Q: The target is a DUF7683 domain-containing protein from Weeksellaceae: MNTSKTIEVYKRDEENPNKTYNLEFIKDYDISNISIKELKSIIIPIDDDVNLFLMYTLNVFQLTKIQELSNVFFDIDDNKYIYMFSQYST

The starting antibody Fv, numbered sequentially along its heavy (HC) and light (LC) chains, is: VH: QVQLVQSGAEVKKPGASVKVSCRASGYTLDRYILHWVRQAPGQGLEWMGWSIAFLGASNYTQKFQGRVTLTTDTSINTAYMELSRLRPDDTAVYYCARQRLVRLRHLRMEPWGQGTLVTVSS VL: QSVLTQPPSASGSPGQSVTISCTGTSNDDEYYNYVSWYQHHPGKAPKLMIYEFSKRPSGVPDRFSGSKSGNTASLTVSGLQAEDEADYYCNSNDRKPIVVFGGGTKLTVL

Predicted structure:
Amino acid sequence: MNTSKTIEVYKRDEENPNKTYNLEFIKDYDISNISIKELKSIIIPIDDDVNLFLMYTLNVFQLTKIQELSNVFFDIDDNKYIYMFSQYST
Amino acid sequence: QVQLVQSGAEVKKPGASVKVSCRASGYTLDRYILHWVRQAPGQGLEWMGWSIAFLGASNYTQKFQGRVTLTTDTSINTAYMELSRLRPDDTAVYYCARQRLVRLRHLRMEPWGQGTLVTVSS
Amino acid sequence: QSVLTQPPSASGSPGQSVTISCTGTSNDDEYYNYVSWYQHHPGKAPKLMIYEFSKRPSGVPDRFSGSKSGNTASLTVSGLQAEDEADYYCNSNDRKPIVVFGGGTKLTVL
């Protein structure tokens, strides 16, 4: 089965004083042109997730590497946004 | 294999608070989305909120904003839902439910806890 | 404010097919993603029947199917059996994401 690969962008709003954050989906980027093999050089699987089926938060270094591999330009601001890699079936 | 076991039934007076626990076995809670859902007598399912421990993130319906607190103690693999300023119409069965952290917007709640009856009576 | 509308009841005879609808309304945050369906027998926890509009988890019979057309998701139960008598709920989320359940449909097997 084919999957789509995306980076979802969420805005994080700080909540006083309970230390929990609301998340708001802003947009996603399609990076399906990169293979899972290529992505595994950047994203280290947790547990036995050898195909990266779990969701992974990405740091600036990982985002920059994926931007170079995919030729997709990301608007990167890790002070304001959380970036999550995920897959879904089409 | 994978189970969510909730704390037992509670009887509360109006104005009090209740804290329902949800303990996971077979996996760790910190990398999953945990949902809280309730059903009042004669009513449908009502979603209350979710939490993701490793992100320090949670969302709630507006109805519960300010009254619900969702926490997780990862050292004992247990999540908590605390509802304050209880009213009689908070009488309900409260469920926890897991979602694999695959995508936040792709809802797939399984498994569910067995439910916890909270009765609020004057 | 997101709302999912289901018919309050549905019925069918054993062996027939029944379809239950779940329709989103036009709201500021109505950009719905995927819809899931849950079966709820009184006294038990809800059970996931369908996710991502049309996918079945392991252990759910293929006589349960889901589909989407426009702003409406549908659950179809074919080959209706007595144990299918239950309440059925759809859910989805908005952009935040905040989760909403439909009002539920009581399915009666005649």

A: All structures and mutation effects here come from prediction, not measurement.

Q: What happens with HC F54->L in CDR-H2 and HC R103->L in CDR-H3?

A: The mutant ranks far worse, with no reliable pose. HC F54 only grazes the target, but HC R103 forms a salt bridge with target E8 and a hydrogen bond to S86. Leucine can make neither, which may explain the drop.

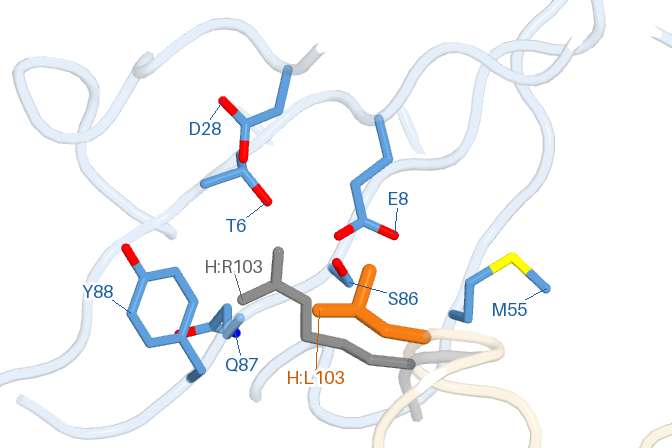
HC R103->L near target E8, S86 and Y88, overlaid on the parent pose, with the old side chain gray, the new orange and the target blue. Here and below, any dashes link polar atoms that lie close in one sampled model; the description keeps to bonds found in a majority of the models.

Q: And LC R95->W with LC P97->Y, both in CDR-L3?

A: This ranks far worse, and its placement is uncertain. In the parent sequence, LC R95 hydrogen-bonds backbone to backbone with target F25, while LC P97 brushes Y10 and L23. Two bulky rings might disturb that pairing.

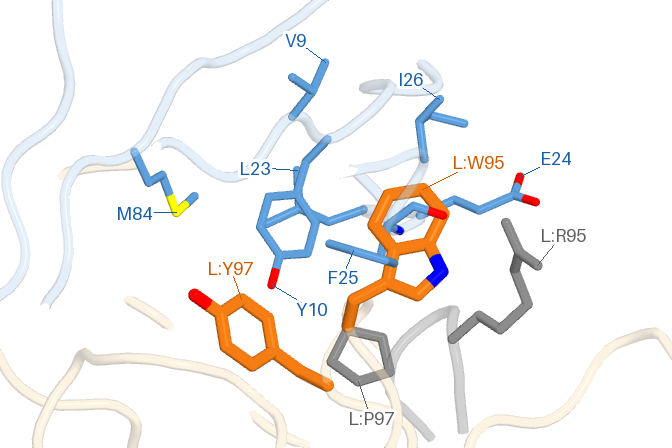
LC R95->W and P97->Y near target Y10, L23 and F25, overlaid on the parent pose.

Q: What about HC L101->I and HC R105->Y in CDR-H3?

A: The pair ranks far worse, without a dependable pose. HC L101 packs against target M55 and bonds to its backbone, and isoleucine branches closer to the main chain. Tyrosine lacks the charge for HC R105's salt bridge with target E8.

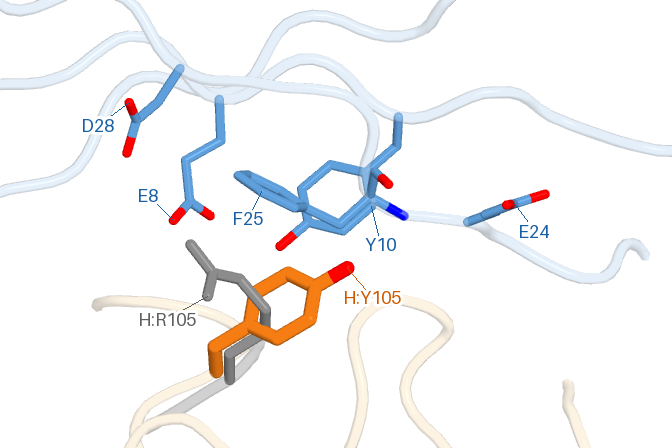
HC R105->Y near target E8 and F25, overlaid on the parent pose.

Q: How do HC L55->F in CDR-H2 and LC K96->M in CDR-L3 fare?

A: They rank far worse, leaving the pose unresolved. HC L55 skims target Y21, T57 and M84, and LC K96 skims L23, E24 and F25. Such faint contacts don't explain the loss.

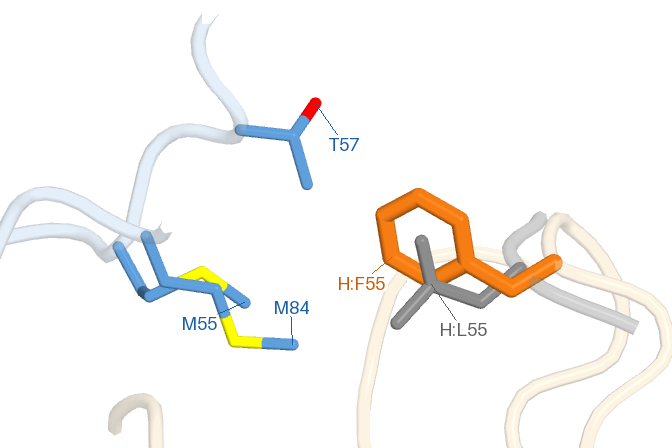
HC L55->F near target M55, T57 and M84, overlaid on the parent pose.

Q: Suppose HC R105->Y comes with LC K96->H?

A: That mutant ranks far worse and has no trustworthy pose. Both mutations remove positive charge near acidic target residues, E8 and E24 respectively, so weaker electrostatic attraction is a possible cause.

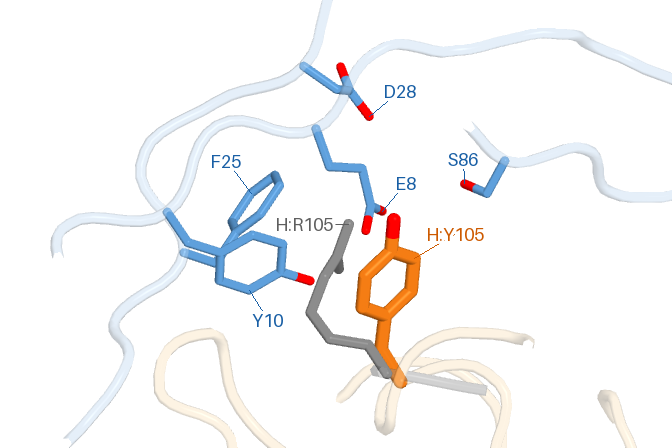
HC R105->Y near target E8, F25 and D28, overlaid on the parent pose.

Q: And HC L101->V with LC K96->I?

A: It ranks worse, with no clear docking position. Valine offers less reach toward target M55, and isoleucine removes the charge near target E24. Either could matter.

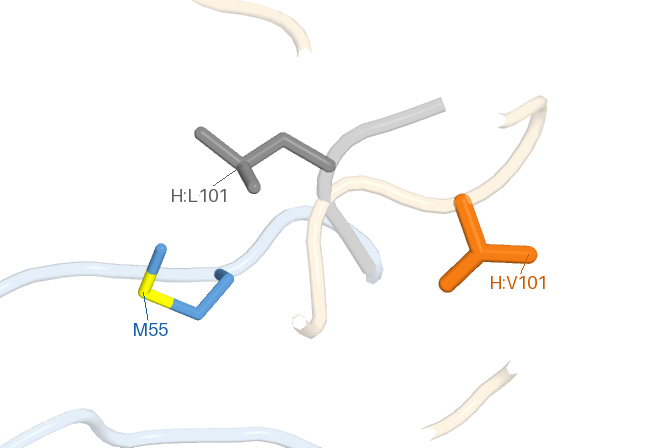
HC L101->V beside target M55, overlaid on the parent pose.

Q: What comes of HC A57->V in CDR-H2 plus LC R95->W?

A: A mutant that ranks far worse and cannot be placed reliably. HC A57 rests against target L23, where valine may be too large. Tryptophan again alters the residue paired with target F25.

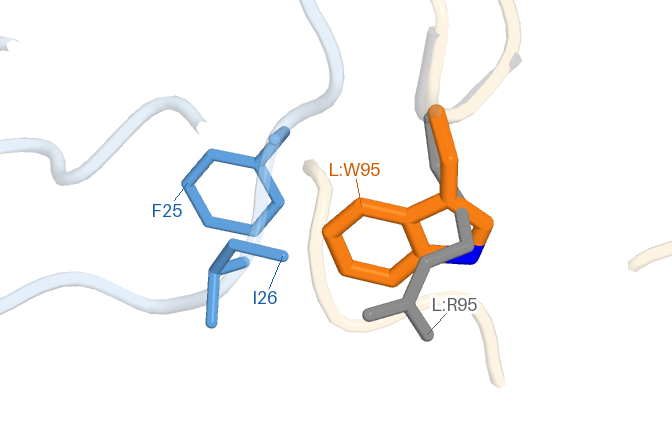
LC R95->W near target F25 and I26, overlaid on the parent pose.

Q: How about HC S58->L in CDR-H2 with HC R105->Y?

A: This one ranks worse, its pose in doubt. HC S58 hydrogen-bonds to target T20 and pairs with the Y21 backbone. Leucine has no hydroxyl for side-chain bonding, and tyrosine again forfeits the charge facing target E8.

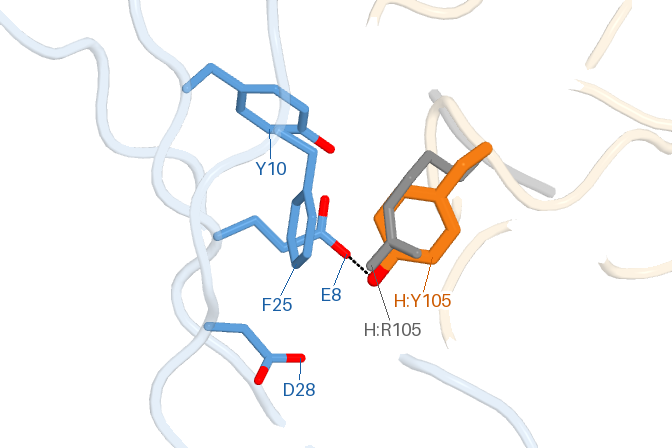
HC R105->Y near target E8, Y10, F25 and D28.

Q: What do HC F54->T and HC S58->G do?

A: Together they rank far worse, with no settled pose. Threonine removes a ring near target M55 and T57. Glycine drops the serine hydroxyl and may loosen the backbone that pairs with target Y21.

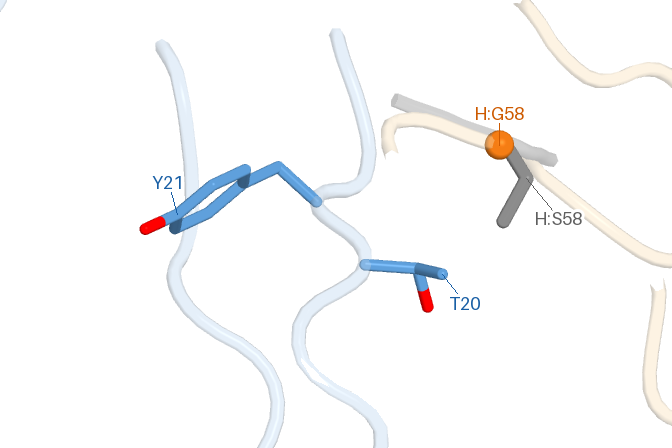
HC S58->G near target T20 and Y21, overlaid on the parent pose.

Q: And HC R103->E with LC R95->W?

A: The combination ranks far worse, and no credible pose emerges. Glutamate would probably repel target E8, the arginine's salt-bridge partner. However, the tryptophan also appears in other mutants that rank far worse, so charge reversal cannot take all the blame.

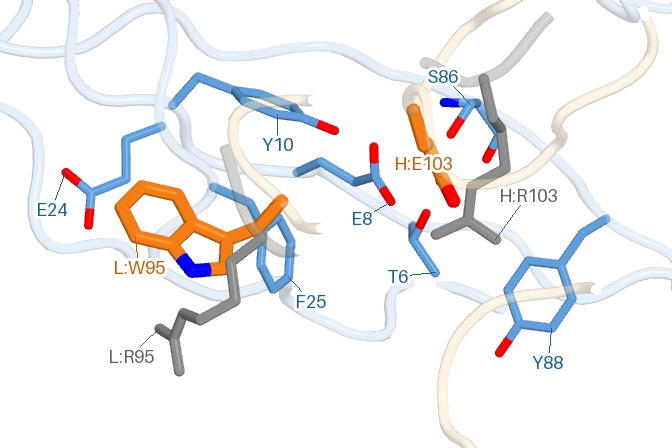
HC R103->E and LC R95->W near target E8, F25 and S86, overlaid on the parent pose.

Q: What about HC L101->P with LC P97->L?

A: This ranks better and becomes the parent sequence. HC P101 still packs against target M55, though the backbone hydrogen bond is gone, and LC L97 still just brushes Y10 and L23. Elsewhere, HC L55 gains packing with target M84, and LC E52 packs against and hydrogen-bonds to Y88. Proline may hold CDR-H3 in a useful shape, but neither mutation is isolated.

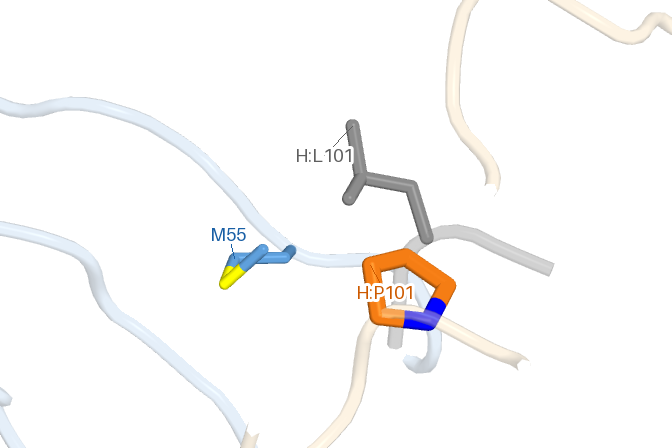
HC L101->P beside target M55.

Q: How do HC G56->R in CDR-H2 and LC E52->D in CDR-L2 compare?

A: They rank better, and both carry forward. HC R56 retains the backbone pairing with target Y21. The shorter LC D52 keeps the hydrogen bond to target Y88 but packs less, and LC K55 loses its bond to that tyrosine. CDR-H3 gains hydrogen bonds from HC R103 to target S4 and HC H106 to Y88, plus a salt bridge from HC R105 to D28. The benefit therefore seems indirect.

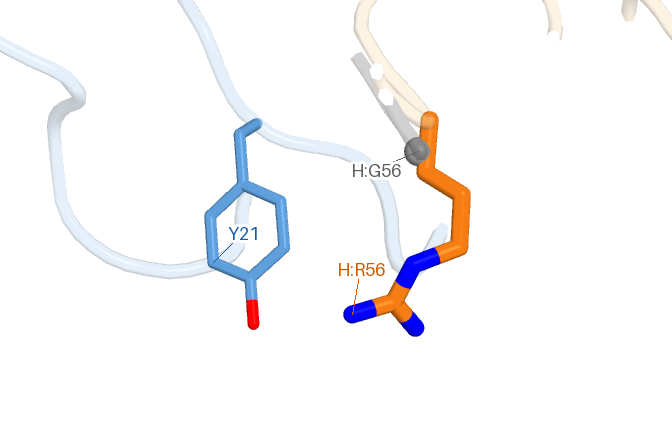
HC G56->R beside target Y21.

Q: And HC I52->L in CDR-H2 with LC D94->N in CDR-L3?

A: The mutant ranks better and is the new parent sequence. HC position 52 loses a faint contact with target L23, and LC position 94 has no persistent target contact before or after. Meanwhile, HC V102 moves from target Y88 to L54 and M55, and HC P101 takes up Y88. Subtle loop reshaping could be responsible.

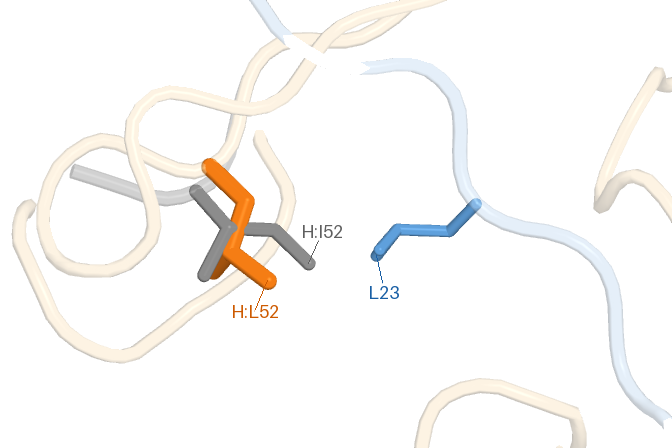
HC I52->L near target L23.

Q: What happens with HC P101->L and LC K55->N in CDR-L2?

A: These rank worse than the parent sequence. Leucine still packs against target Y88. Asparagine trades lysine's hydrogen bond to the target S89 backbone for one to Y88 and packing with T90, while HC H106 loses its Y88 bond. That rearrangement, or losing proline's rigidity, may be the cost.

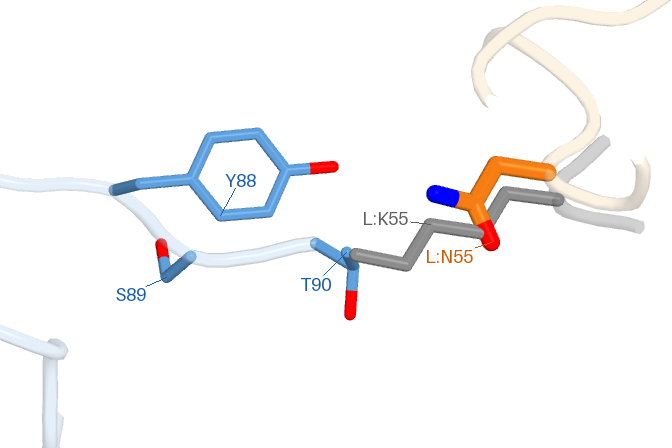
LC K55->N near target Y88, S89 and T90.

Q: And HC R56->G with LC L97->G?

A: Far worse is how this mutant ranks, and the pose shifts. In the parent sequence, HC R56 now packs against target Y21 as well as pairing with its backbone, and LC L97 packs against Y10. The glycines lose these interactions. Also gone are the contacts of HC F54 with target M55 and HC P101 with Y88, and the HC S58 bond to T20. The two side chains plausibly help steady the orientation.

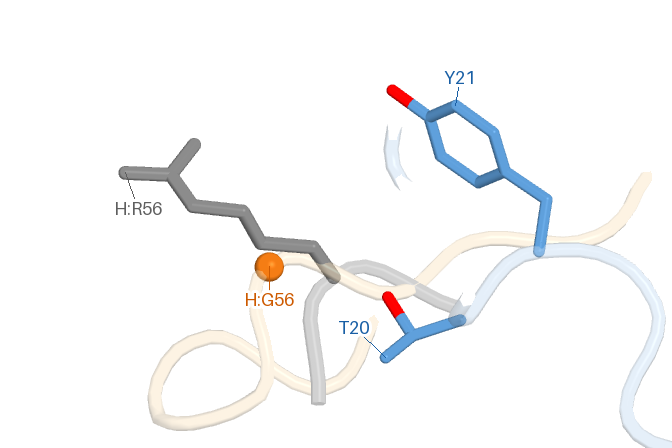
HC R56->G near target T20 and Y21.

Q: What about HC A57->L with HC L104->F in CDR-H3?

A: The result ranks far worse. HC L57 still touches target L23, and HC F104 adds L23 and M84 to leucine's contacts with Y10 and M55. Yet HC L55 loses target M84, and the hydrogen bonds from HC R56 to Y21 and HC S58 to T20 disappear. The extra bulk may push CDR-H2 away.

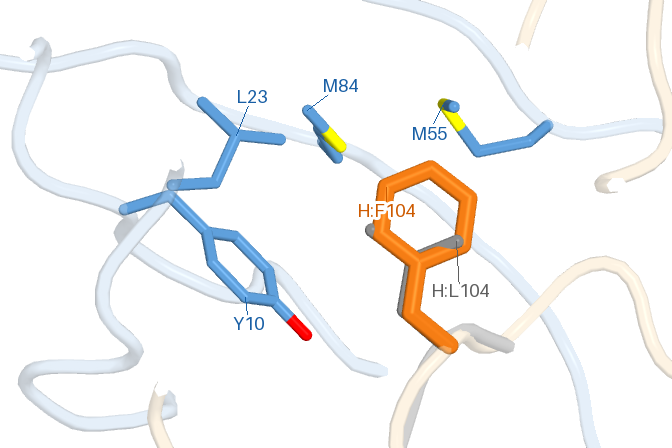
HC L104->F among target Y10, L23, M55 and M84.

Q: Which design is best overall?

A: The one carrying HC I52->L, G56->R and L101->P with LC E52->D, D94->N and P97->L. It ranks far better than the start, with a confidently predicted interface: VH: QVQLVQSGAEVKKPGASVKVSCRASGYTLDRYILHWVRQAPGQGLEWMGWSLAFLRASNYTQKFQGRVTLTTDTSINTAYMELSRLRPDDTAVYYCARQRPVRLRHLRMEPWGQGTLVTVSS VL: QSVLTQPPSASGSPGQSVTISCTGTSNDDEYYNYVSWYQHHPGKAPKLMIYDFSKRPSGVPDRFSGSKSGNTASLTVSGLQAEDEADYYCNSNNRKLIVVFGGGTKLTVL

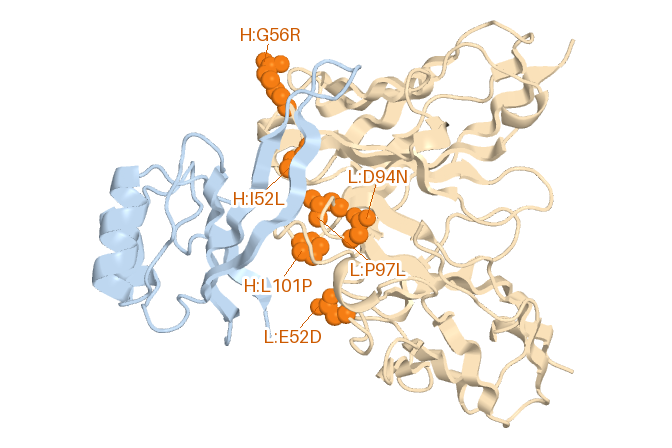
The final complex, with the target pale blue, the binder pale orange and the changed side chains as orange spheres.

Q: What does this target want from a binder?

A: Every mutant pairs two mutations, so preferences at single positions are inferences. The predictions favor arginines at HC 103 and 105, the first reaching along target S4, T6 and S86, the second bridging to acidic E8 and D28. They favor backbone pairing from HC R56 and S58 to target Y21 and from LC R95 to F25, with serine's hydroxyl available near N16 and T20.

Moderate hydrophobic side chains suit the nonpolar patch: HC L104 and LC L97 on target Y10, HC V102 on L54 and M55, and HC L55 on M84. Small HC A57 sits beside HC W50 on target L23. Target Y88 takes packing from HC P101 and hydrogen bonds from HC H106 and LC D52, while LC K55 bonds to the S89 backbone.

The predictions argue against removing positive charge at HC 103, HC 105 or LC 96, enlarging HC 55, 57 or 104, placing large rings at LC 95 or 97, and stripping contact residues to glycine.